User: What is the target? Numbering runs sequentially along each chain, including the nanobody binder.

Target: MGINELIEEQTKIKRPILTPEEQEIIEKKIIDSYTSESEILLTYFEDGRLLTCYMTVVNMNSLKRSITCTDPYHNKIKINFKDIIHIQ

Starting nanobody: QVQLAESGGGLVQAGGSLRLSCAASGRTFDLDFLGWFRQAPGKERDFVAGIVELFESPYYADSVKGRFTITRDNYKNTLYLQMDSLKPEDTAVYYCKGKGSESGSGKPENVWGQGTLVTVSS

Co-folded model of the target and the binder:
Amino acid sequence: MGINELIEEQTKIKRPILTPEEQEIIEKKIIDSYTSESEILLTYFEDGRLLTCYMTVVNMNSLKRSITCTDPYHNKIKINFKDIIHIQ
Amino acid sequence: QVQLAESGGGLVQAGGSLRLSCAASGRTFDLDFLGWFRQAPGKERDFVAGIVELFESPYYADSVKGRFTITRDNYKNTLYLQMDSLKPEDTAVYYCKGKGSESGSGKPENVWGQGTLVTVSS
């Protein structure tokens, strides 16, 4: 294990726990992005880290409880709903 | 293609009630979002209420919470907006909007109705 890998292991966090109020705000902003095709600044949990990127919600999957977004580079990114932590 | 048609608008006195209907016709498909928007003269269309398949509860604009109720009848393919305790500021053209895709058909599409006028007099 190299020193960079050891540092990354020490800085990983657990998935944040959201309040019901925070969850409701996130849901409203997802709806607005999907229906208005508007860009949002989305923070999500992945592999012990929080990642923040501009995204537009382009699809939803209620069975898998996930959304599909596009980033400014036109990559499609699927994000499980439980991993969405904050939307500015 | 799917088409949305609103009805139930009209003239009502403040404090009164109206029920709007939005009938879906054409091929059936999964709508991820189905809801109501409104546009007052000289203003942009504003969200009023919506139902999203991904989430369990209906969503309402703060200005209508407690006064409006959105419901969906899947047998009739009809979305309803019960509007109670109406105020003059609720005066607008009300539009039904859907977004979704036919089962597995790809990119979701937006569908708008033609609108129904609601006028609330003081």
């Amino acid at each position: 294990m190299g020193i960079n890998e050891l540092i990354e292991e020490q800085t990983k966090i657990k998935r944040p726990i959201l309040t019901p109020e925070e969850q409701e705000i996130i849901e409203k902003k997802i709806i607005d992005s999907y229906t208005s095709e508007s860009e949002i600044l989305l923070t999500y949990f992945e592999d012990g880290r929080l990642l923040t990127c501009y995204m537009t919600v382009v699809n939803m999957n209620s069975l898998k409880r996930s959304i599909t977004c596009t980033d400014p580079y036109h990559n499609k990114i699927k994000i499980n709903f439980k991993d969405i932590i904050h939307i500015q | 293609q799917v088409q949305l048609a609103e009805s139930g608008g009209g003239l009502v006195q403040a404090g009164g009630s109206l029920r709007l209907s939005c009938a879906a016709s054409g091929r059936t498909f999964d709508l991820d979002f189905l809801g109501w928007f409104r546009q007052a003269p000289g203003k942009e269309r504003d969200f009023v209420a919506g139902i999203v398949e991904l989430f369990e509860s209906p969503y309402y604009a703060d200005s209508v919470k407690g006064r409006f109720t959105i419901t969906r009848d899947n047998y009739k393919n009809t979305l309803y907006l019960q509007m109670d305790s109406l105020k003059p500021e609720d005066t607008a053209v009300y539009y039904c909007k859907g977004k979704g895709s036919e089962s597995g058909s790809g990119k979701p599409e937006n569908v708008w109705g033609q609108g129904t006028l609601v006028t609330v007099s003081s």

Reply: It is annotated as a Bacillus cereus group 3-oxoacyl-ACP synthase, possibly just one domain. The site spans helical residues including Glu27, Ile31, Tyr34 and Phe81, and strand residues including Val58 to Asn61. Every structure and binding effect here is computed, not measured.

User: Does the F33L, F55R, K99I mutant retain less predicted affinity than the starting design?

Reply: Yes, far less. Binder Phe33 (CDR1) and Lys99 (CDR3) originally touch target Tyr34, while Phe55 (CDR2) lies against target Ile30, Ile31 and Phe81. Arginine probably suits that greasy patch poorly, but no reliable pose emerges.

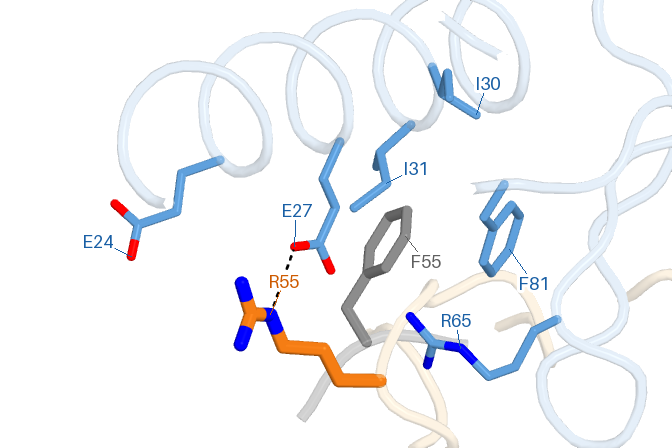
F55R near target Ile30, Ile31 and Phe81, with the old side chain gray, the new orange and target residues blue. Dashes in these pictures mark polar contacts in a single prediction; only those that persist from model to model count as bonds in the text.

User: True or false: L54F with N110S is predicted to outperform the starting design.

Reply: False, it underperforms. In CDR2, Phe54 reaches target Phe81 but loses leucine's contact with Met60. In CDR3, Ser110 drops the hydrogen bond to target Glu37. The pose shifts, and either mutation could be responsible.

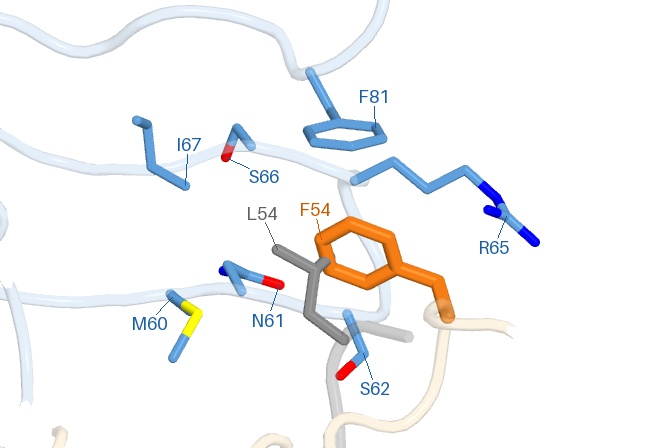
L54F beside target Met60, Arg65 and Phe81.

User: Suppose someone swaps in E53L, F55V and Y59Q. Is that a predicted upgrade?

Reply: No, a large downgrade, with no dependable pose. These CDR2 mutations remove two rings that cover target Ile31, along with binder Tyr59's hydrogen bond to target Glu27. Smaller replacements plausibly leave that helix poorly covered.

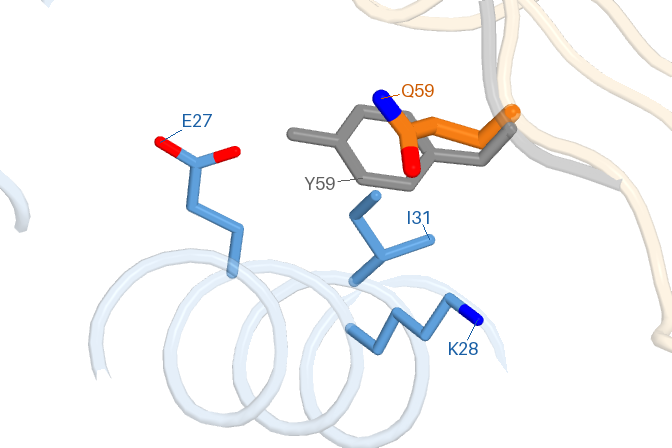
Y59Q overlaid on the earlier pose, near target Glu27, Lys28 and Ile31.

User: Do D30L and S57K push predicted affinity up or down?

Reply: Up, and this becomes the working design. Neither original residue makes a steady contact, nor does Leu30 in CDR1. Lys57 in CDR2 gains a salt bridge with target Glu27, the likelier explanation, though it isn't isolated.

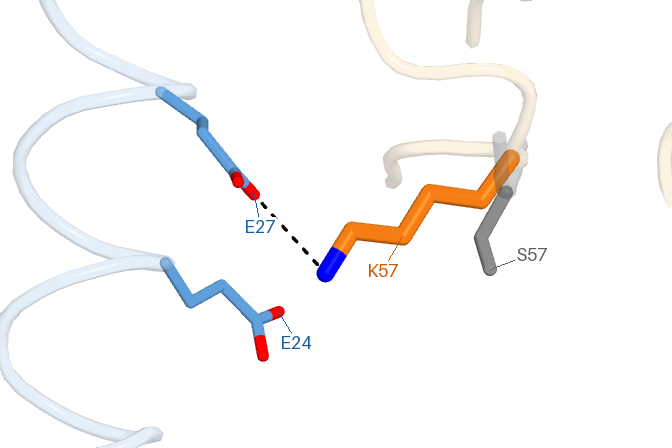
S57K near target Glu24 and Glu27.

User: Should D32W, F33K, K99L be considered a predicted downgrade?

Reply: Yes, a severe one, without a trustworthy pose. All three original residues, in CDR1 and CDR3, touch target Tyr34. Leucine also cannot reproduce binder Lys99's salt bridge to target Glu37, which may contribute.

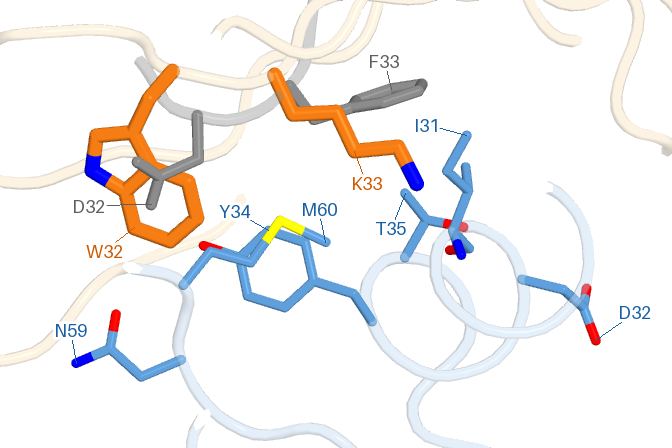
D32W and F33K overlaid on the earlier pose, near target Ile31, Tyr34 and Thr35.

User: Does D32K, L54F, P108D retain less predicted affinity than the working design?

Reply: No, it holds more, and all three carry forward. Binder Lys32 trades target Tyr34 for hydrogen bonds to Asn59 and the Met60 backbone. Asp108 in CDR3 hydrogen-bonds to that tyrosine, as proline cannot. Phe54 now keeps target Met60 while reaching Phe81, so its fit seems to depend on the accompanying mutations.

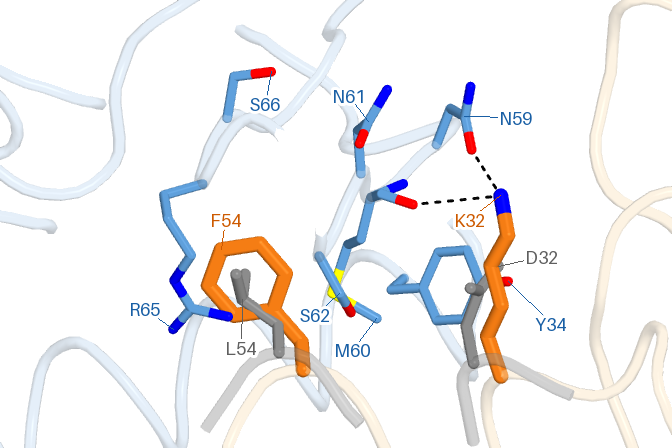
L54F and D32K beside target Asn59, Met60 and Arg65.

User: True or false: F55M with G100D is predicted to outperform the working design.

Reply: False, it falls far short. Met55 loses target Ile30 and Ile31, suggesting that a flexible chain cannot replace the flat ring. Asp100 in CDR3 makes no lasting contact and may also restrict the loop.

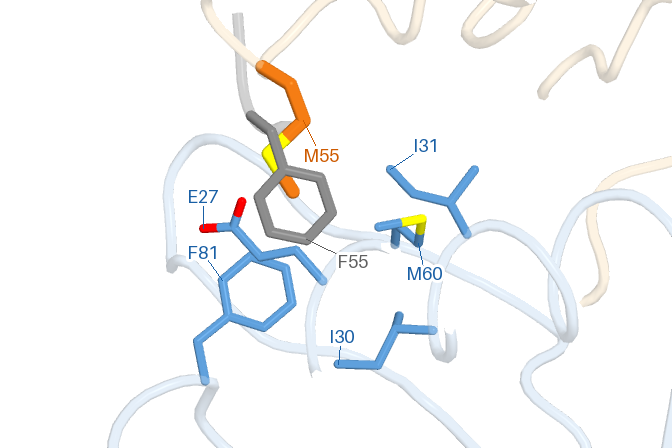
F55M near target Ile30, Ile31 and Phe81.

User: Would swapping in F33W and D108E be a predicted upgrade?

Reply: No, a steep downgrade. Trp33 keeps target Thr35 but loses Tyr34. Glu108 leaves target Tyr34 and Asn59, and binder Lys32's hydrogen bonds vanish. Both replacements may be too large for this arrangement.

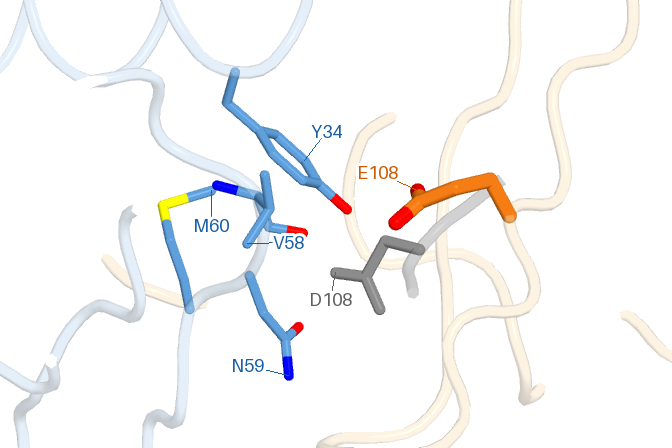
D108E near target Tyr34, Val58 and Asn59.

User: Which way do V52R and D108P move predicted affinity?

Reply: Sharply down, with no credible pose. Val52 in CDR2 rests against target Ile31 and Met60, an awkward place for a long, charged arginine. Proline gives up Asp108's hydrogen bonding, though earlier designs accommodate it.

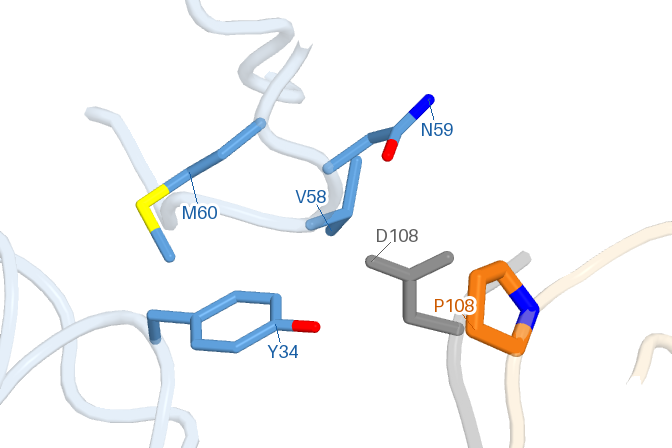
D108P overlaid on the earlier pose, near target Tyr34 and Asn59.

User: Is E56G with K107I a predicted downgrade?

Reply: No, an upgrade, and the new working design. Position 56 in CDR2 has no steady contact either way. In CDR3, Ile107 lies against target Val58 and Lys76, where lysine found no hold, and binder Ser105's backbone bonds to target Lys76. Replacing a positive charge with a nonpolar group plausibly helps here, though glycine may contribute.

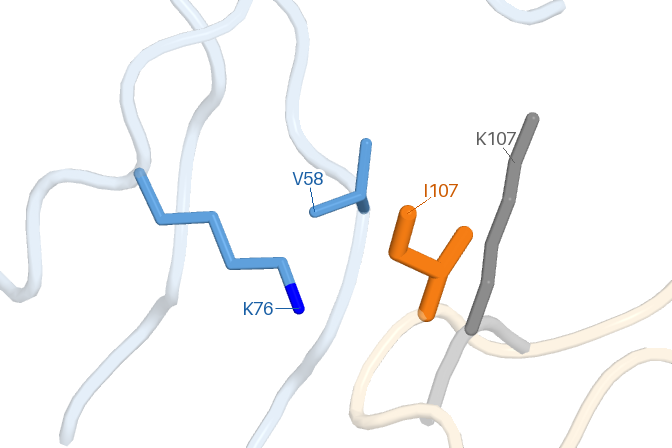
K107I beside target Val58 and Lys76.

User: Does F54W with D108E retain less predicted affinity?

Reply: Yes, much less. Trp54 keeps most of phenylalanine's contacts but loses target Ile67 and the backbone hydrogen bond to Arg65. Asp108 by now bonds to target Tyr34, Asn59 and the Val58 backbone; Glu108 loses all three. Again, the extra carbon seems a poor fit.

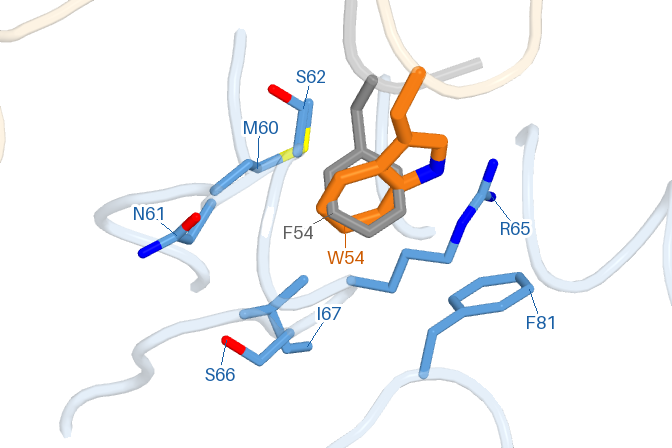
F54W near target Met60, Arg65, Ile67 and Phe81.

User: True or false: S101P, E102N, E109D is predicted to outperform the working design.

Reply: False, it underperforms. These CDR3 positions start without steady contacts. Asn102 gains target Val58 and Pro101 grazes Tyr34, but binder Lys32 and Lys99 each lose a hydrogen bond. A reshaped loop may cost more than it gains.

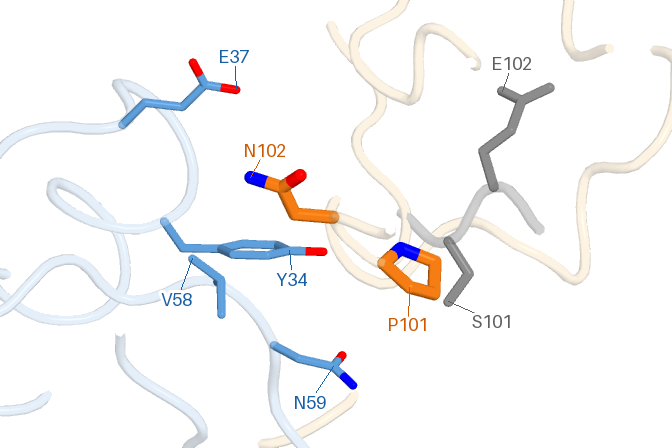
E102N and S101P near target Tyr34, Val58 and Asn59, with the old binder overlaid on the new pose.

User: Suppose we make F54Y and F55L. A predicted upgrade?

Reply: No, a major downgrade. Tyr54 hydrogen-bonds to target Arg65 but leaves Met60 and Ile67, while Leu55 keeps only target Ile31. The added hydroxyl and the lost ring may both disrupt CDR2's hydrophobic fit.

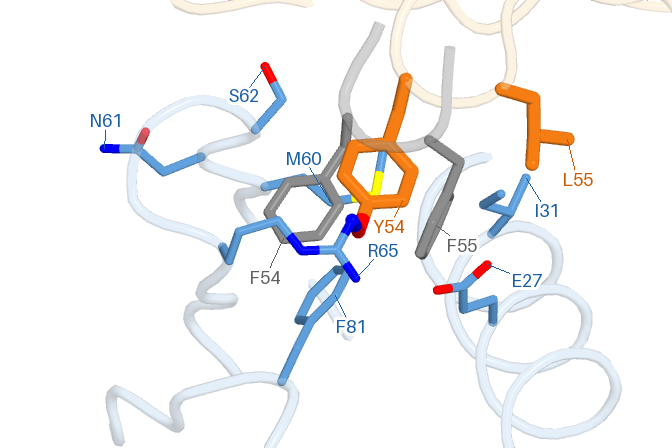
F54Y and F55L near target Ile31, Met60, Arg65 and Phe81.

User: Do K32N, D108S and N110S send predicted affinity up or down?

Reply: Far down. Asn32 swaps target Asn59 and Met60 for Tyr34. Both serines merely brush the target, giving up the hydrogen bonds of binder Asp108 and Asn110. These shorter side chains probably cannot span the same gaps.

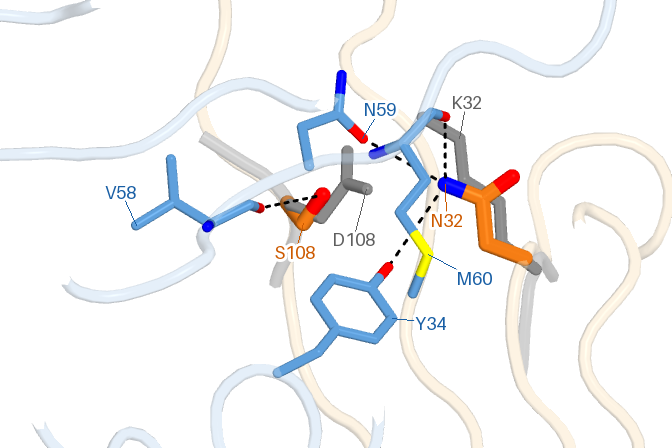
D108S and K32N near target Tyr34, Asn59 and Met60.

User: Should F33Q with F54Q count as a predicted downgrade?

Reply: Yes, a large one, and the pose is unresolved. Binder Phe33 covers target Tyr34 and Thr35, and Phe54 spreads across target Met60, Ile67 and Phe81. Polar glutamine likely substitutes poorly for that packing.

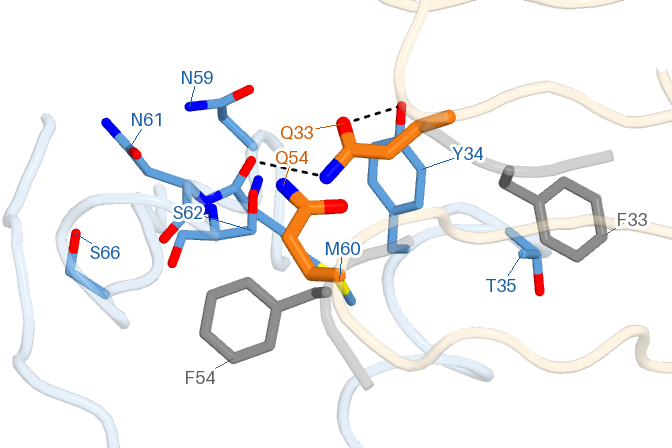
F54Q and F33Q near target Tyr34, Thr35 and Met60.

User: Does F55Q, Y59F, N110D retain less predicted affinity?

Reply: Yes, far less. Gln55 hydrogen-bonds to target Glu27 but abandons the hydrophobic patch. Phe59 lacks the hydroxyl that bonded to that glutamate, and Asp110 replaces a hydrogen bond to target Glu37 with likely repulsion. Their separate costs are unknown.

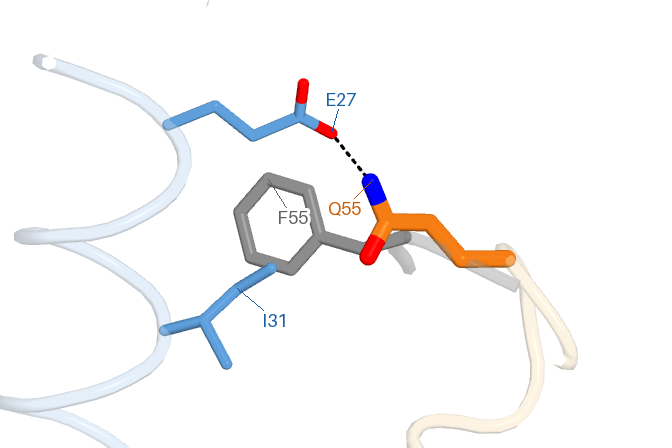
F55Q near target Glu27 and Ile31, with the old binder overlaid on the new pose.

User: Which design is best overall?

Reply: The one carrying D30L, D32K, L54F, E56G, S57K, K107I and P108D. It is predicted to bind far better than the start, with a confidently modelled interface.

Final nanobody: QVQLAESGGGLVQAGGSLRLSCAASGRTFLLKFLGWFRQAPGKERDFVAGIVEFFGKPYYADSVKGRFTITRDNYKNTLYLQMDSLKPEDTAVYYCKGKGSESGSGIDENVWGQGTLVTVSS

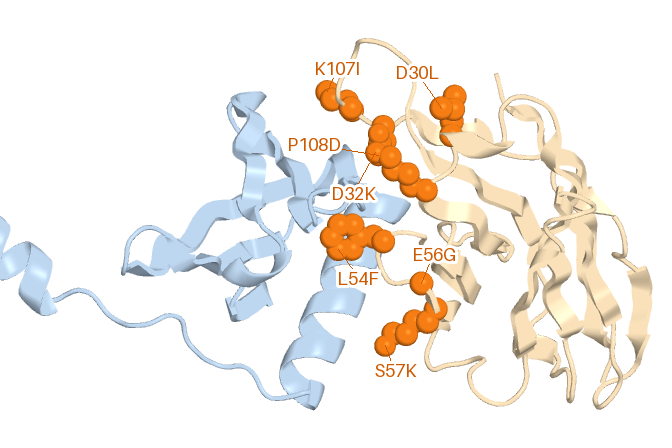
The final complex, with the target pale blue, the binder pale orange and changed side chains as orange spheres.

User: What does this target want from a binder?

Reply: The predictions favor a hydrophobic CDR2, with Val52, Phe54 and Phe55 covering the patch around target Ile31, Met60 and Phe81. Binder Phe33 adds a ring against target Tyr34, and Ile107 adds nonpolar contact with target Val58.

Around these, they favor polar partners of the right length and charge: binder Lys57 and Tyr59 for target Glu27, binder Lys99 and Asn110 for target Glu37, and binder Lys32 and Asp108 for target Asn59 and its surroundings.

They disfavor replacing the binder's Phe33 or Phe55, going beyond phenylalanine's size or adding polarity at 54, lengthening or shortening Asp108, and placing an acid beside target Glu37. Every mutant combines mutations, so these individual preferences remain inferences.